The target is a polyhydroxyalkanoic acid system protein from Pseudomonadota, and the binder is a nanobody that sits on a mostly helical patch with adjoining loops.

Target: MSNIHINYPMPCSLEQSKEVIQELLNDLAEKYYIHHHAIGENHYQLKGSGIKGEVKLDHQELIVTAQLNLMMMAFKPIIEKEIHNQLDKSFAHLS

Starting nanobody: QVQLQESGGGLVQAGGSLRLSCAASGNPNALALAGWYRQAPGKEREFVAAISRSGNTNYADSVKGRFTISRDNAKNTVYLQMNSLKPEDTAVYYCASAPFTYWGQGTQVTVSS

Computed backbone of the complex, before any changes:
């Protein structure tokens, strides 16, 4: 059912994981108007024009899923790259 | 309110080149995820190319190597450079904005053999 399904390893502390998640959520909101709200511990719903999704931390793995409308489906590879690039950047800044 | 205006279409011989422009107004983020689609008479609208604010691109297989999408953020504009045009590229080309789900009015491209 989800058009996007990203599993990103988080071999880091829970606190570092929370920082990475928050940076991703802020980036998506600022750049693409994809808003988030918490629906549980380390679990967020995402909503934007033509996109609905979730971000969840599960057993040291960040899971990002999204469902895209028809127009947004053409952007699927780009959205996946943007999410991976932001996570890579955030993870590289952990120290 | 976001407005998208395409330009640059026209009549060209096969093997020729055209450059389409899509200028956005009303919101500086209108083209954060932007793309080009095309529709030939009697056919469904199809994806051509897409670009993100950071410059990541995606192309339909039928245009890879011939078309290049690019952007100028200072002008809030996205471009489609179309080279090695074929008669099968004949269509109305539409600019689209993904974050706000807007379409331009379209610009006609006609490629004669």
């Amino acid at each position: 059912m989800s058009n996007i399904h990203i599993n990103y390893p988080m071999p880091c502390s829970l606190e570092q994981s929370k920082e990475v998640i928050q940076e991703l959520l802020n980036d998506l909101a600022e750049k693409y108007y994809i808003h988030h709200h918490a629906i549980g511990e380390n679990h967020y719903q995402l909503k934007g024009s033509g996109i609905k999704g979730e971000v969840k931390l599960d057993h040291q793995e960040l899971i990002v899923t999204a469902q895209l409308n028809l127009m947004m489906m053409a952007f699927k590879p780009i959205i996946e790259k943007e999410i991976h690039n932001q996570l890579d950047k955030s993870f590289a800044h952990l120290s | 309110q976001v407005q998208l205006q395409e330009s640059g279409g026209g009549l060209v011989q096969a093997g020729g080149s055209l450059r389409l422009s899509c200028a956005a107004s009303g919101n500086p983020n209108a083209l954060a995820l932007a793309g080009w689609y095309r529709q030939a008479p009697g056919k469904e609208r199809e994806f051509v190319a897409a670009i993100s604010r950071s410059g990541n691109t995606n192309y339909a297989d039928s245009v890879k190597g011939r078309f290049t999408i690019s952007r100028d953020n200072a002008k809030n504009t996205v471009y489609l450079q179309m080279n090695s045009l074929k008669p099968e590229d004949t269509a109305v080309y539409y600019c689209a904005s993904a974050p706000f789900t807007y379409w331009g009015q379209g610009t006609q491209v006609t490629v004669s053999s």

The site has a hydrophobic middle, including target M71, A74, F75 and I78, bordered by target Y32, Y33, S49, K81 and E82. Numbering is sequential along each chain, and residues not marked as the target's belong to the nanobody. All structures and changes in binding here are predicted, not measured.

## Variant 1: A50W+N56L

In CDR2, A50 rests on target F75, while N56 touches target K81 and hydrogen-bonds to target E82. The pair is predicted to be strongly destabilizing for binding. No reliable pose emerges; tryptophan may be too large here, but either edit could be responsible.

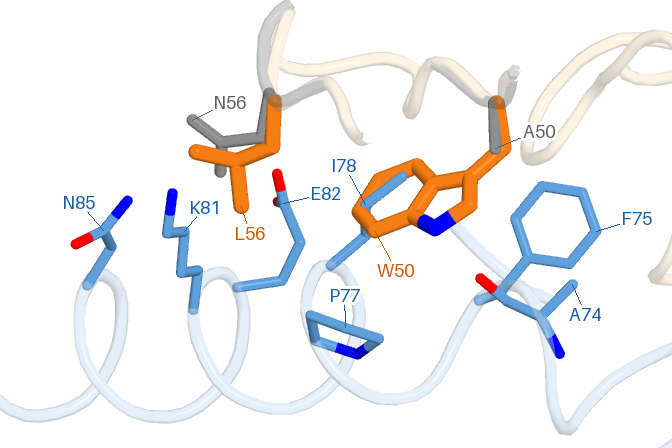
A50W+N56L overlaid on the parent pose near target F75, K81 and E82, with old side chains gray, new ones orange and target residues blue. Throughout, dashed lines are the polar contacts of just the one model drawn; the description keeps to bonds found in a majority of the models.

## Variant 2: N56L

N56L alone replaces the amide that bonds to target E82. Predicted binding is improved, and this becomes the parent sequence. Leucine lies against target I78, K81 and E82, and burying their nonpolar atoms probably outweighs the lost hydrogen bond. That implicates A50W in variant 1.

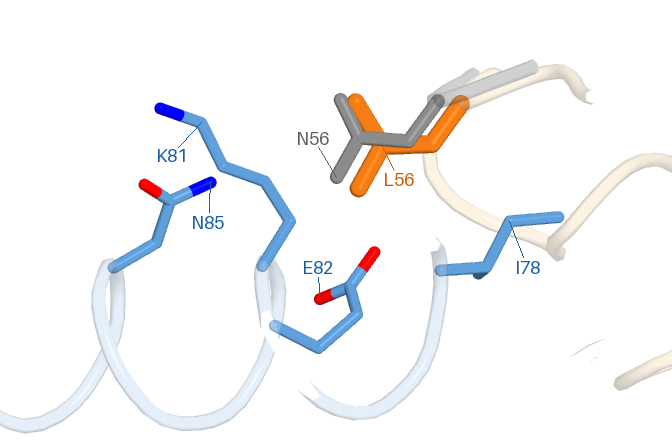
N56L beside target I78, K81 and E82.

## Variant 3: N29F

N29 in CDR1 leans on target Y33 and hydrogen-bonds to it. Computed affinity turns out lower. Phenylalanine finds no lasting contact, so the bond is apparently given up for little in return.

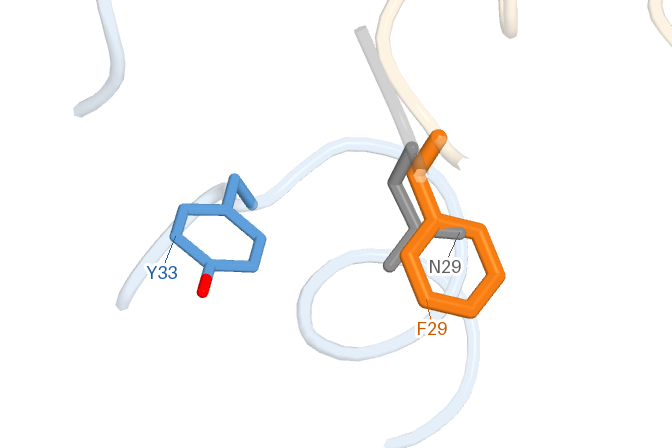
N29F beside target Y33.

## Variant 4: F100G

F100 in CDR3 lies against target Y33. Removing its side chain is predicted to destabilize binding. Glycine only grazes target S49, and S52 loses its bond to target E82. P99 now meets target Y33 but seems a poor substitute for the ring.

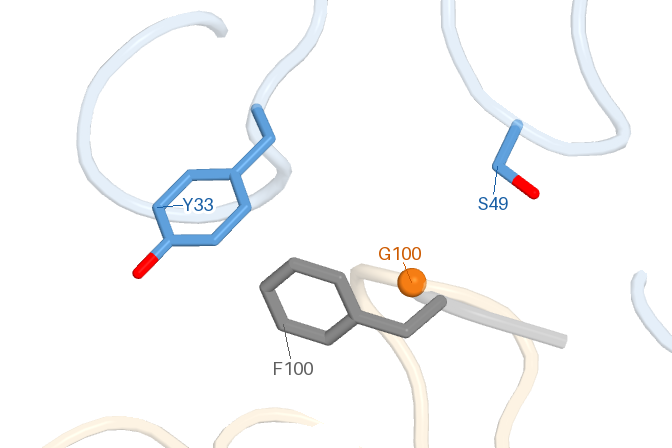
F100G beside target Y33 and S49.

## Variant 5: L33M+S54R

L33 in CDR1 contacts target Y32, F75 and I79; S54 in CDR2 hydrogen-bonds to target E82. Modelled binding is severely impaired. Methionine keeps the same partners. Arginine forms a salt bridge with target E82 but approaches target K31, so repulsion may contribute.

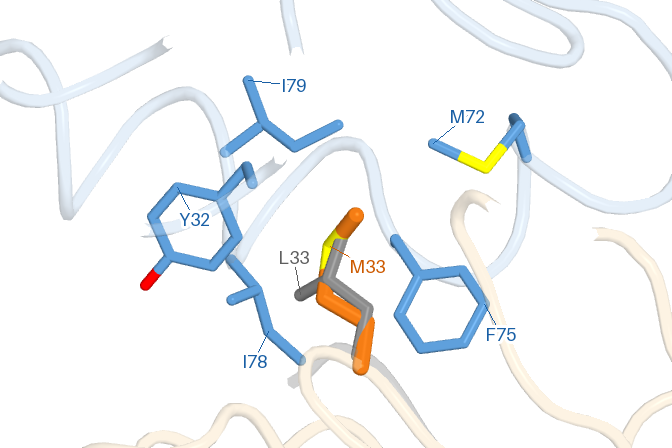
L33M among target Y32, F75 and I79.

## Variant 6: S52R+F100W+T101V

S52 bonds to target E82, F100 touches target Y33, and T101 bonds to target S49 while touching target M71. Predicted affinity falls sharply. The complex cannot be placed with confidence, though losing both hydroxyls while adding bulk is a plausible cause.

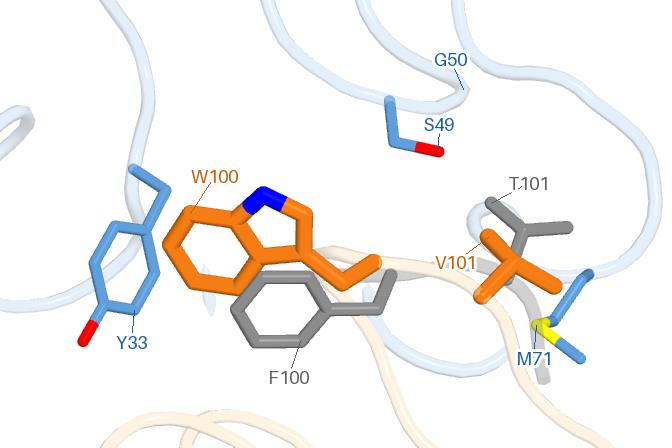
F100W+T101V overlaid on the parent pose near target Y33, S49 and M71.

## Variant 7: G35D+L56I+A98P

G35 grazes target F75, A98 rests on it, and L56 covers target I78, K81 and E82. The predicted effect is strongly destabilizing. Isoleucine keeps leucine's partners and proline adds target M71. Aspartate presses on target F75, where burying a charge is probably costly.

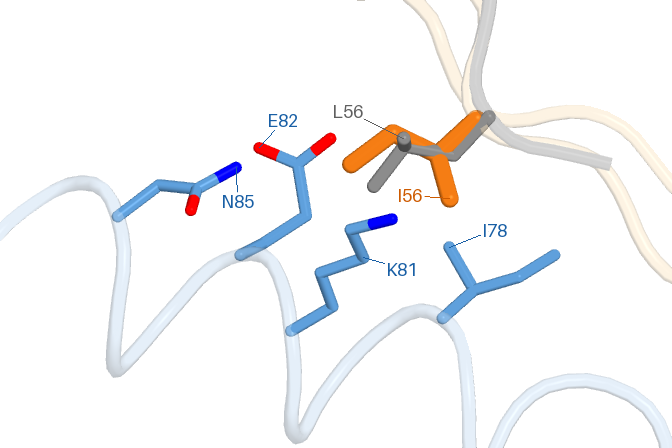
L56I beside target I78, K81 and E82.

## Variant 8: G35L+I51L+S54A

G35 in CDR1 and I51 in CDR2 scarcely reach the target, whereas S54 bonds to target E82. Predicted binding is improved, and all three edits enter the parent sequence. L35 now contacts target M71 and F75, plausibly filling a hydrophobic gap, while L51 and A54 contact little. R53 gains hydrogen bonds to target Y33 and the backbone of target E30, and N29 lets go of target Y33. No single edit can take the credit.

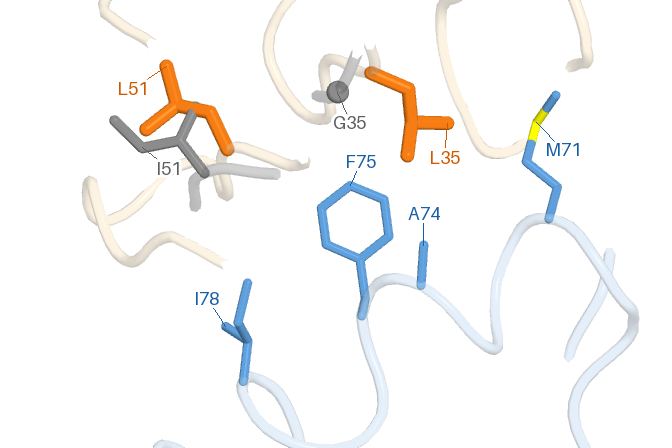
G35L+I51L near target M71, F75 and I78.

## Variant 9: L33F+T57E+F100V

L33 contacts target Y32 and F75, T57 skims target I78, and F100 meets target Y33 and S49. Computed affinity is much lower. F33 adds target M72 and E57 stays peripheral, but V100 holds no contact and L35 leaves target M71. Crowding at 33 and lost packing at 100 may both matter.

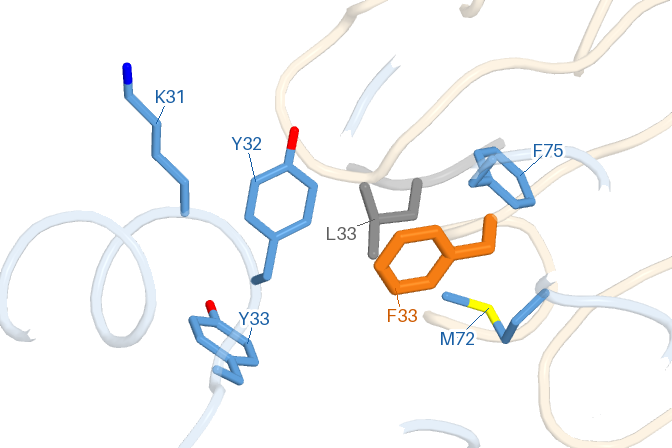
L33F among target Y32, M72 and F75.

## Variant 10: L33R+L35N+F100L

L33 and L35 share target F75, and F100 covers target Y33 and S49. These edits are predicted to destabilize binding greatly. There is no dependable pose, but charged and polar groups presumably suit the hydrophobic middle poorly.

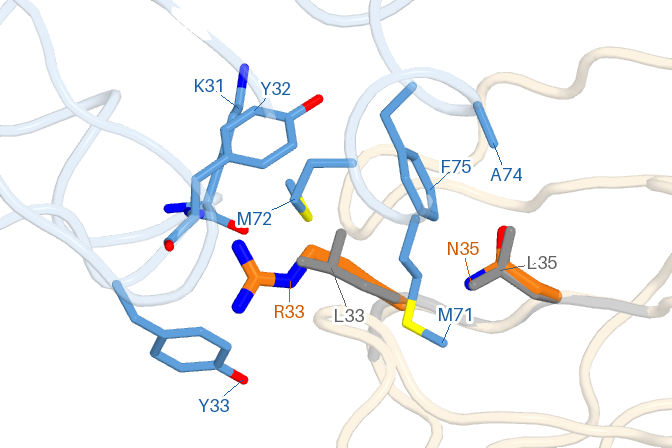
L33R+L35N overlaid on the parent pose near target Y32, M71 and F75.

## Variant 11: L56N

This reverts the leucine spanning target I78, K81 and E82. Modelled binding is badly impaired. Asparagine touches only target I78 and does not recover its original hydrogen bond, which supports the value of nonpolar packing here.

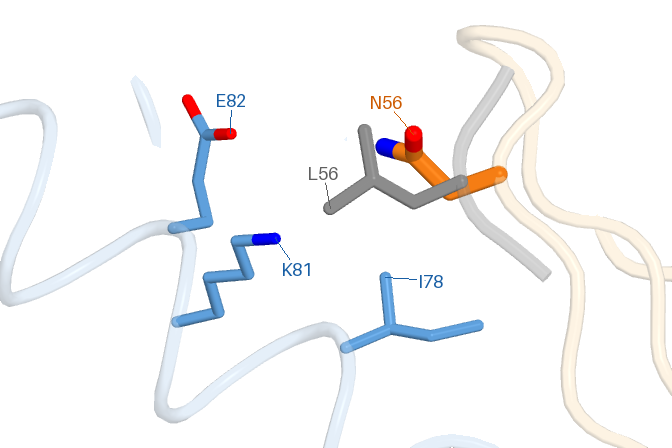
L56N beside target I78, K81 and E82.

## Variant 12: L51W+A96L

L51 just brushes target F75, as A96 in CDR3 does target M71. Predicted affinity turns out far lower. Tryptophan gains little contact, L96 takes over target M71 from L35, and S52 and N58 lose their hydrogen bonds to the target. The added bulk seems to shift the interface.

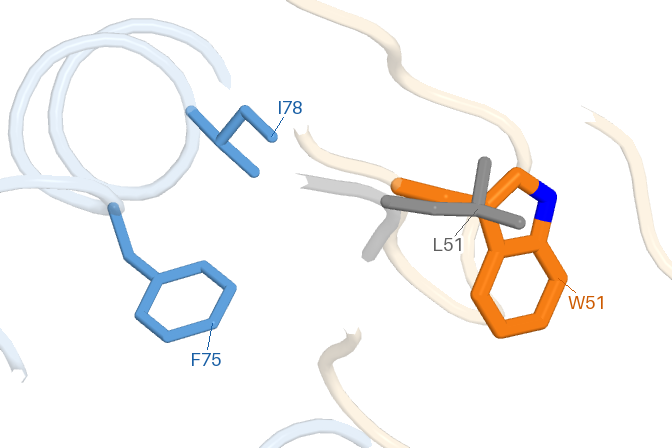
L51W near target F75 and I78.

## Variant 13: L33F+N58I

L33 sits against target Y32 and F75; N58 bonds to the backbone of target A74 and touches target P77 and I78. The computed effect is heavily destabilizing. No trustworthy pose results, but isoleucine cannot make that side-chain bond, and phenylalanine may crowd its neighbours.

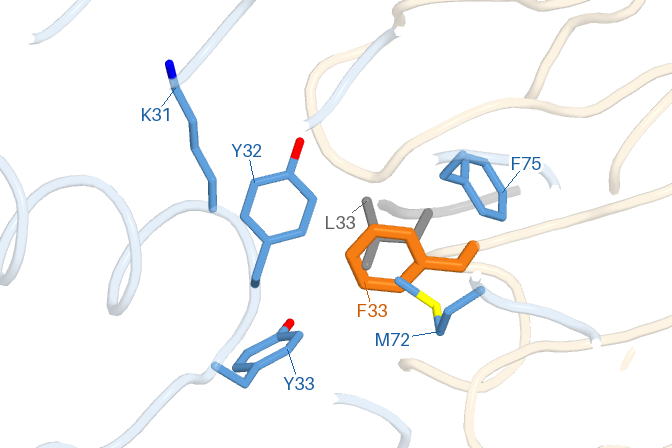
L33F near target Y32, M72 and F75.

## Variant 14: N29F+A54D

N29 now hardly touches target Y33, and A54 only grazes target K31 and E82. Predicted binding is improved, and both edits join the parent sequence. F29 remains marginal, while D54 forms a salt bridge with target K31 despite the like charge of target E82 nearby. The bridge is the likelier cause, though it is not isolated. Unlike in variant 3, N29 has no bond to lose.

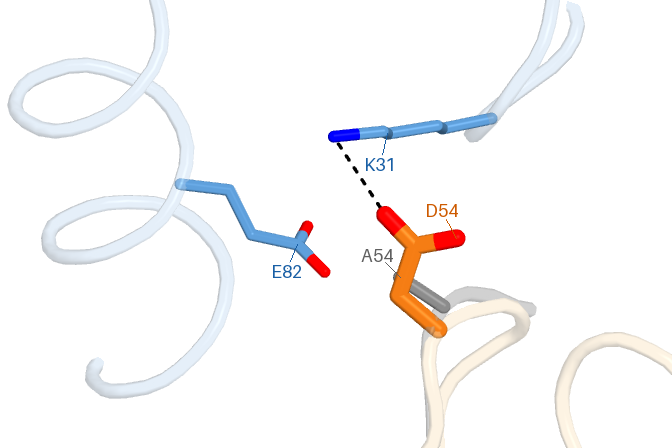
A54D beside target K31 and E82.

## Variant 15: A34R+P99S

A34 skims target F75; P99 contacts target Y33 and S49, bonding to the latter through its backbone. Computed affinity drops steeply. Serine keeps the bond but loses the packing, and arginine gains nothing. Proline's shape may matter, or arginine may disturb the nanobody itself.

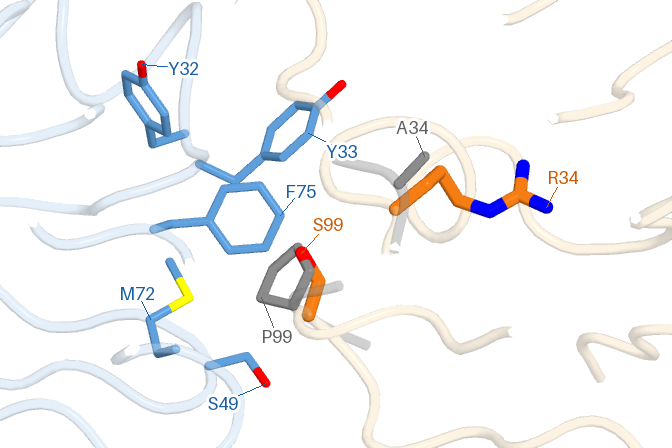
A34R+P99S near target Y33, S49 and F75.

## Variant 16: L51I+R53Y+F100L

L51 and R53 touch the target only lightly here, while F100 covers target Y33 and S49. The combination is predicted to be very destabilizing. I51 stays marginal, Y53 has no stable contact, and L100 keeps only target Y33, perhaps lacking the ring's reach.

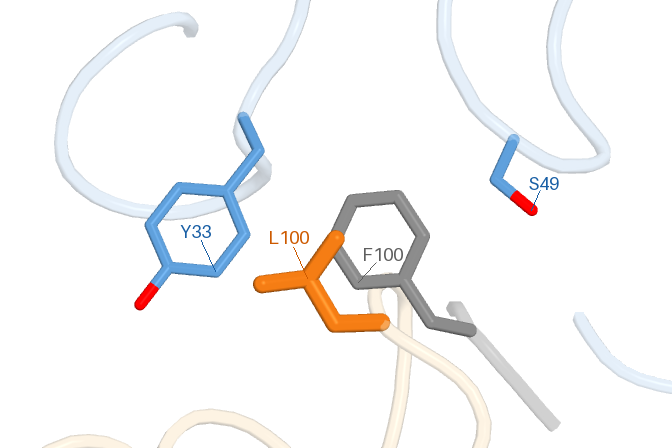
F100L beside target Y33 and S49.

## Variant 17: L51V

L51 makes only glancing contact with target F75. Modelled binding is impaired. Valine is equally peripheral, but P99 and F100 lose their packing against target S49. The local contacts do not explain this, so the effect may be indirect.

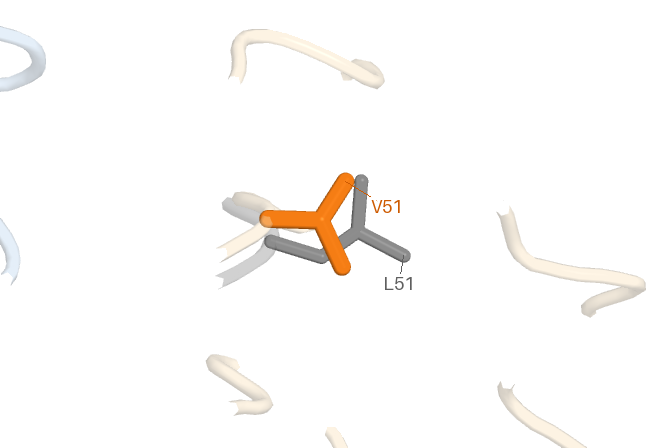
L51V, with no target residue close enough to draw.

## Variant 18: L33M+A50V+F100N

L33 contacts target Y32 and F75, A50 target A74 and F75, and F100 target Y33 and S49. Predicted affinity is much lower. M33 and V50 keep those partners, whereas N100 disengages. Losing the ring probably contributes, though a poorer fit at 33 or 50 is also possible.

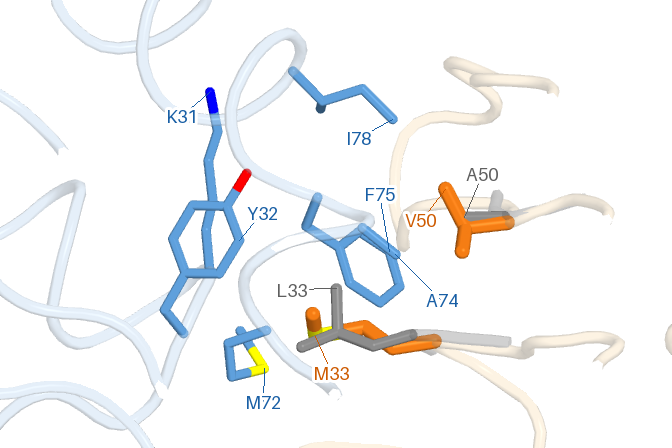
L33M+A50V near target Y32, A74 and F75.

## Variant 19: S97A

S97 in CDR3 scarcely reaches target M71. The edit is predicted to be about neutral for binding and is not carried forward. Alanine is just as remote, suggesting the hydroxyl adds little.

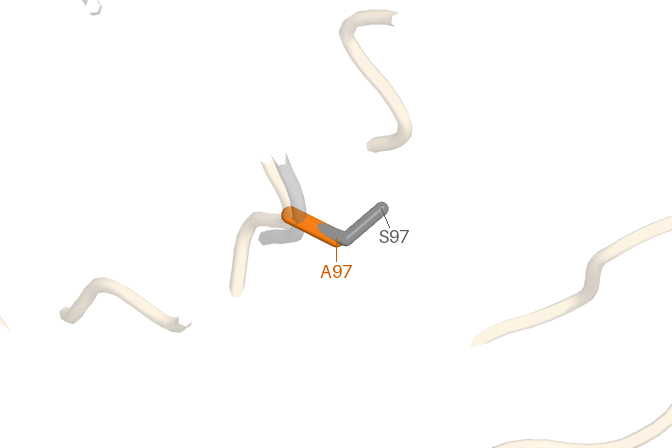
S97A, with no target residue close enough to draw.

## The final design

The best design is variant 14, carrying N29F+G35L+I51L+S54D+N56L relative to the start. Its predicted binding is far better, and its interface is modelled with confidence.

Final nanobody: QVQLQESGGGLVQAGGSLRLSCAASGNPFALALALWYRQAPGKEREFVAALSRDGLTNYADSVKGRFTISRDNAKNTVYLQMNSLKPEDTAVYYCASAPFTYWGQGTQVTVSS

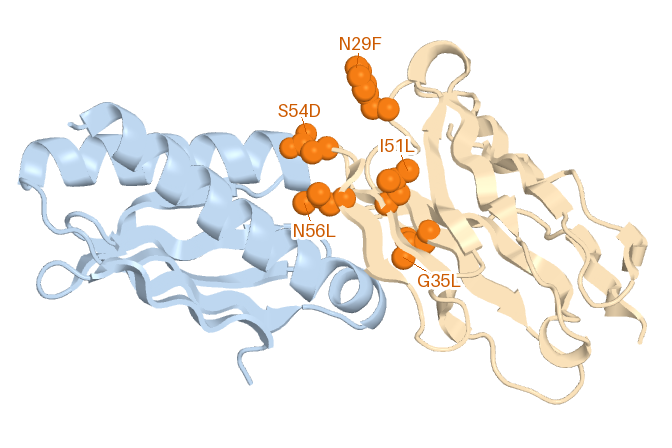
The final complex, with the target pale blue, the nanobody pale orange and side chains that differ from the start as orange spheres.

## What this target wants

The predictions favor moderately sized nonpolar side chains over the hydrophobic middle: L33 and L35 around target F75, a small A50 beside them, F47 on target A74, and A98, T101 and W103 on target M71. The firmest evidence is for leucine over asparagine at 56, along target I78, K81 and E82, since it is tested alone in both directions.

At the rim, they favor P99 and F100 against target Y33 and S49, hydrogen bonds from S52 to target E82 and from N58 to the backbone of target A74, and probably an acid at 54 facing target K31. Leucine also fares better than valine at 51, despite little contact.

They disfavor stripping the ring from 100. Combined edits also argue, less certainly, against large side chains at 33, 50, 51 and 96, charged or polar groups against target F75, and a positive charge near target K31.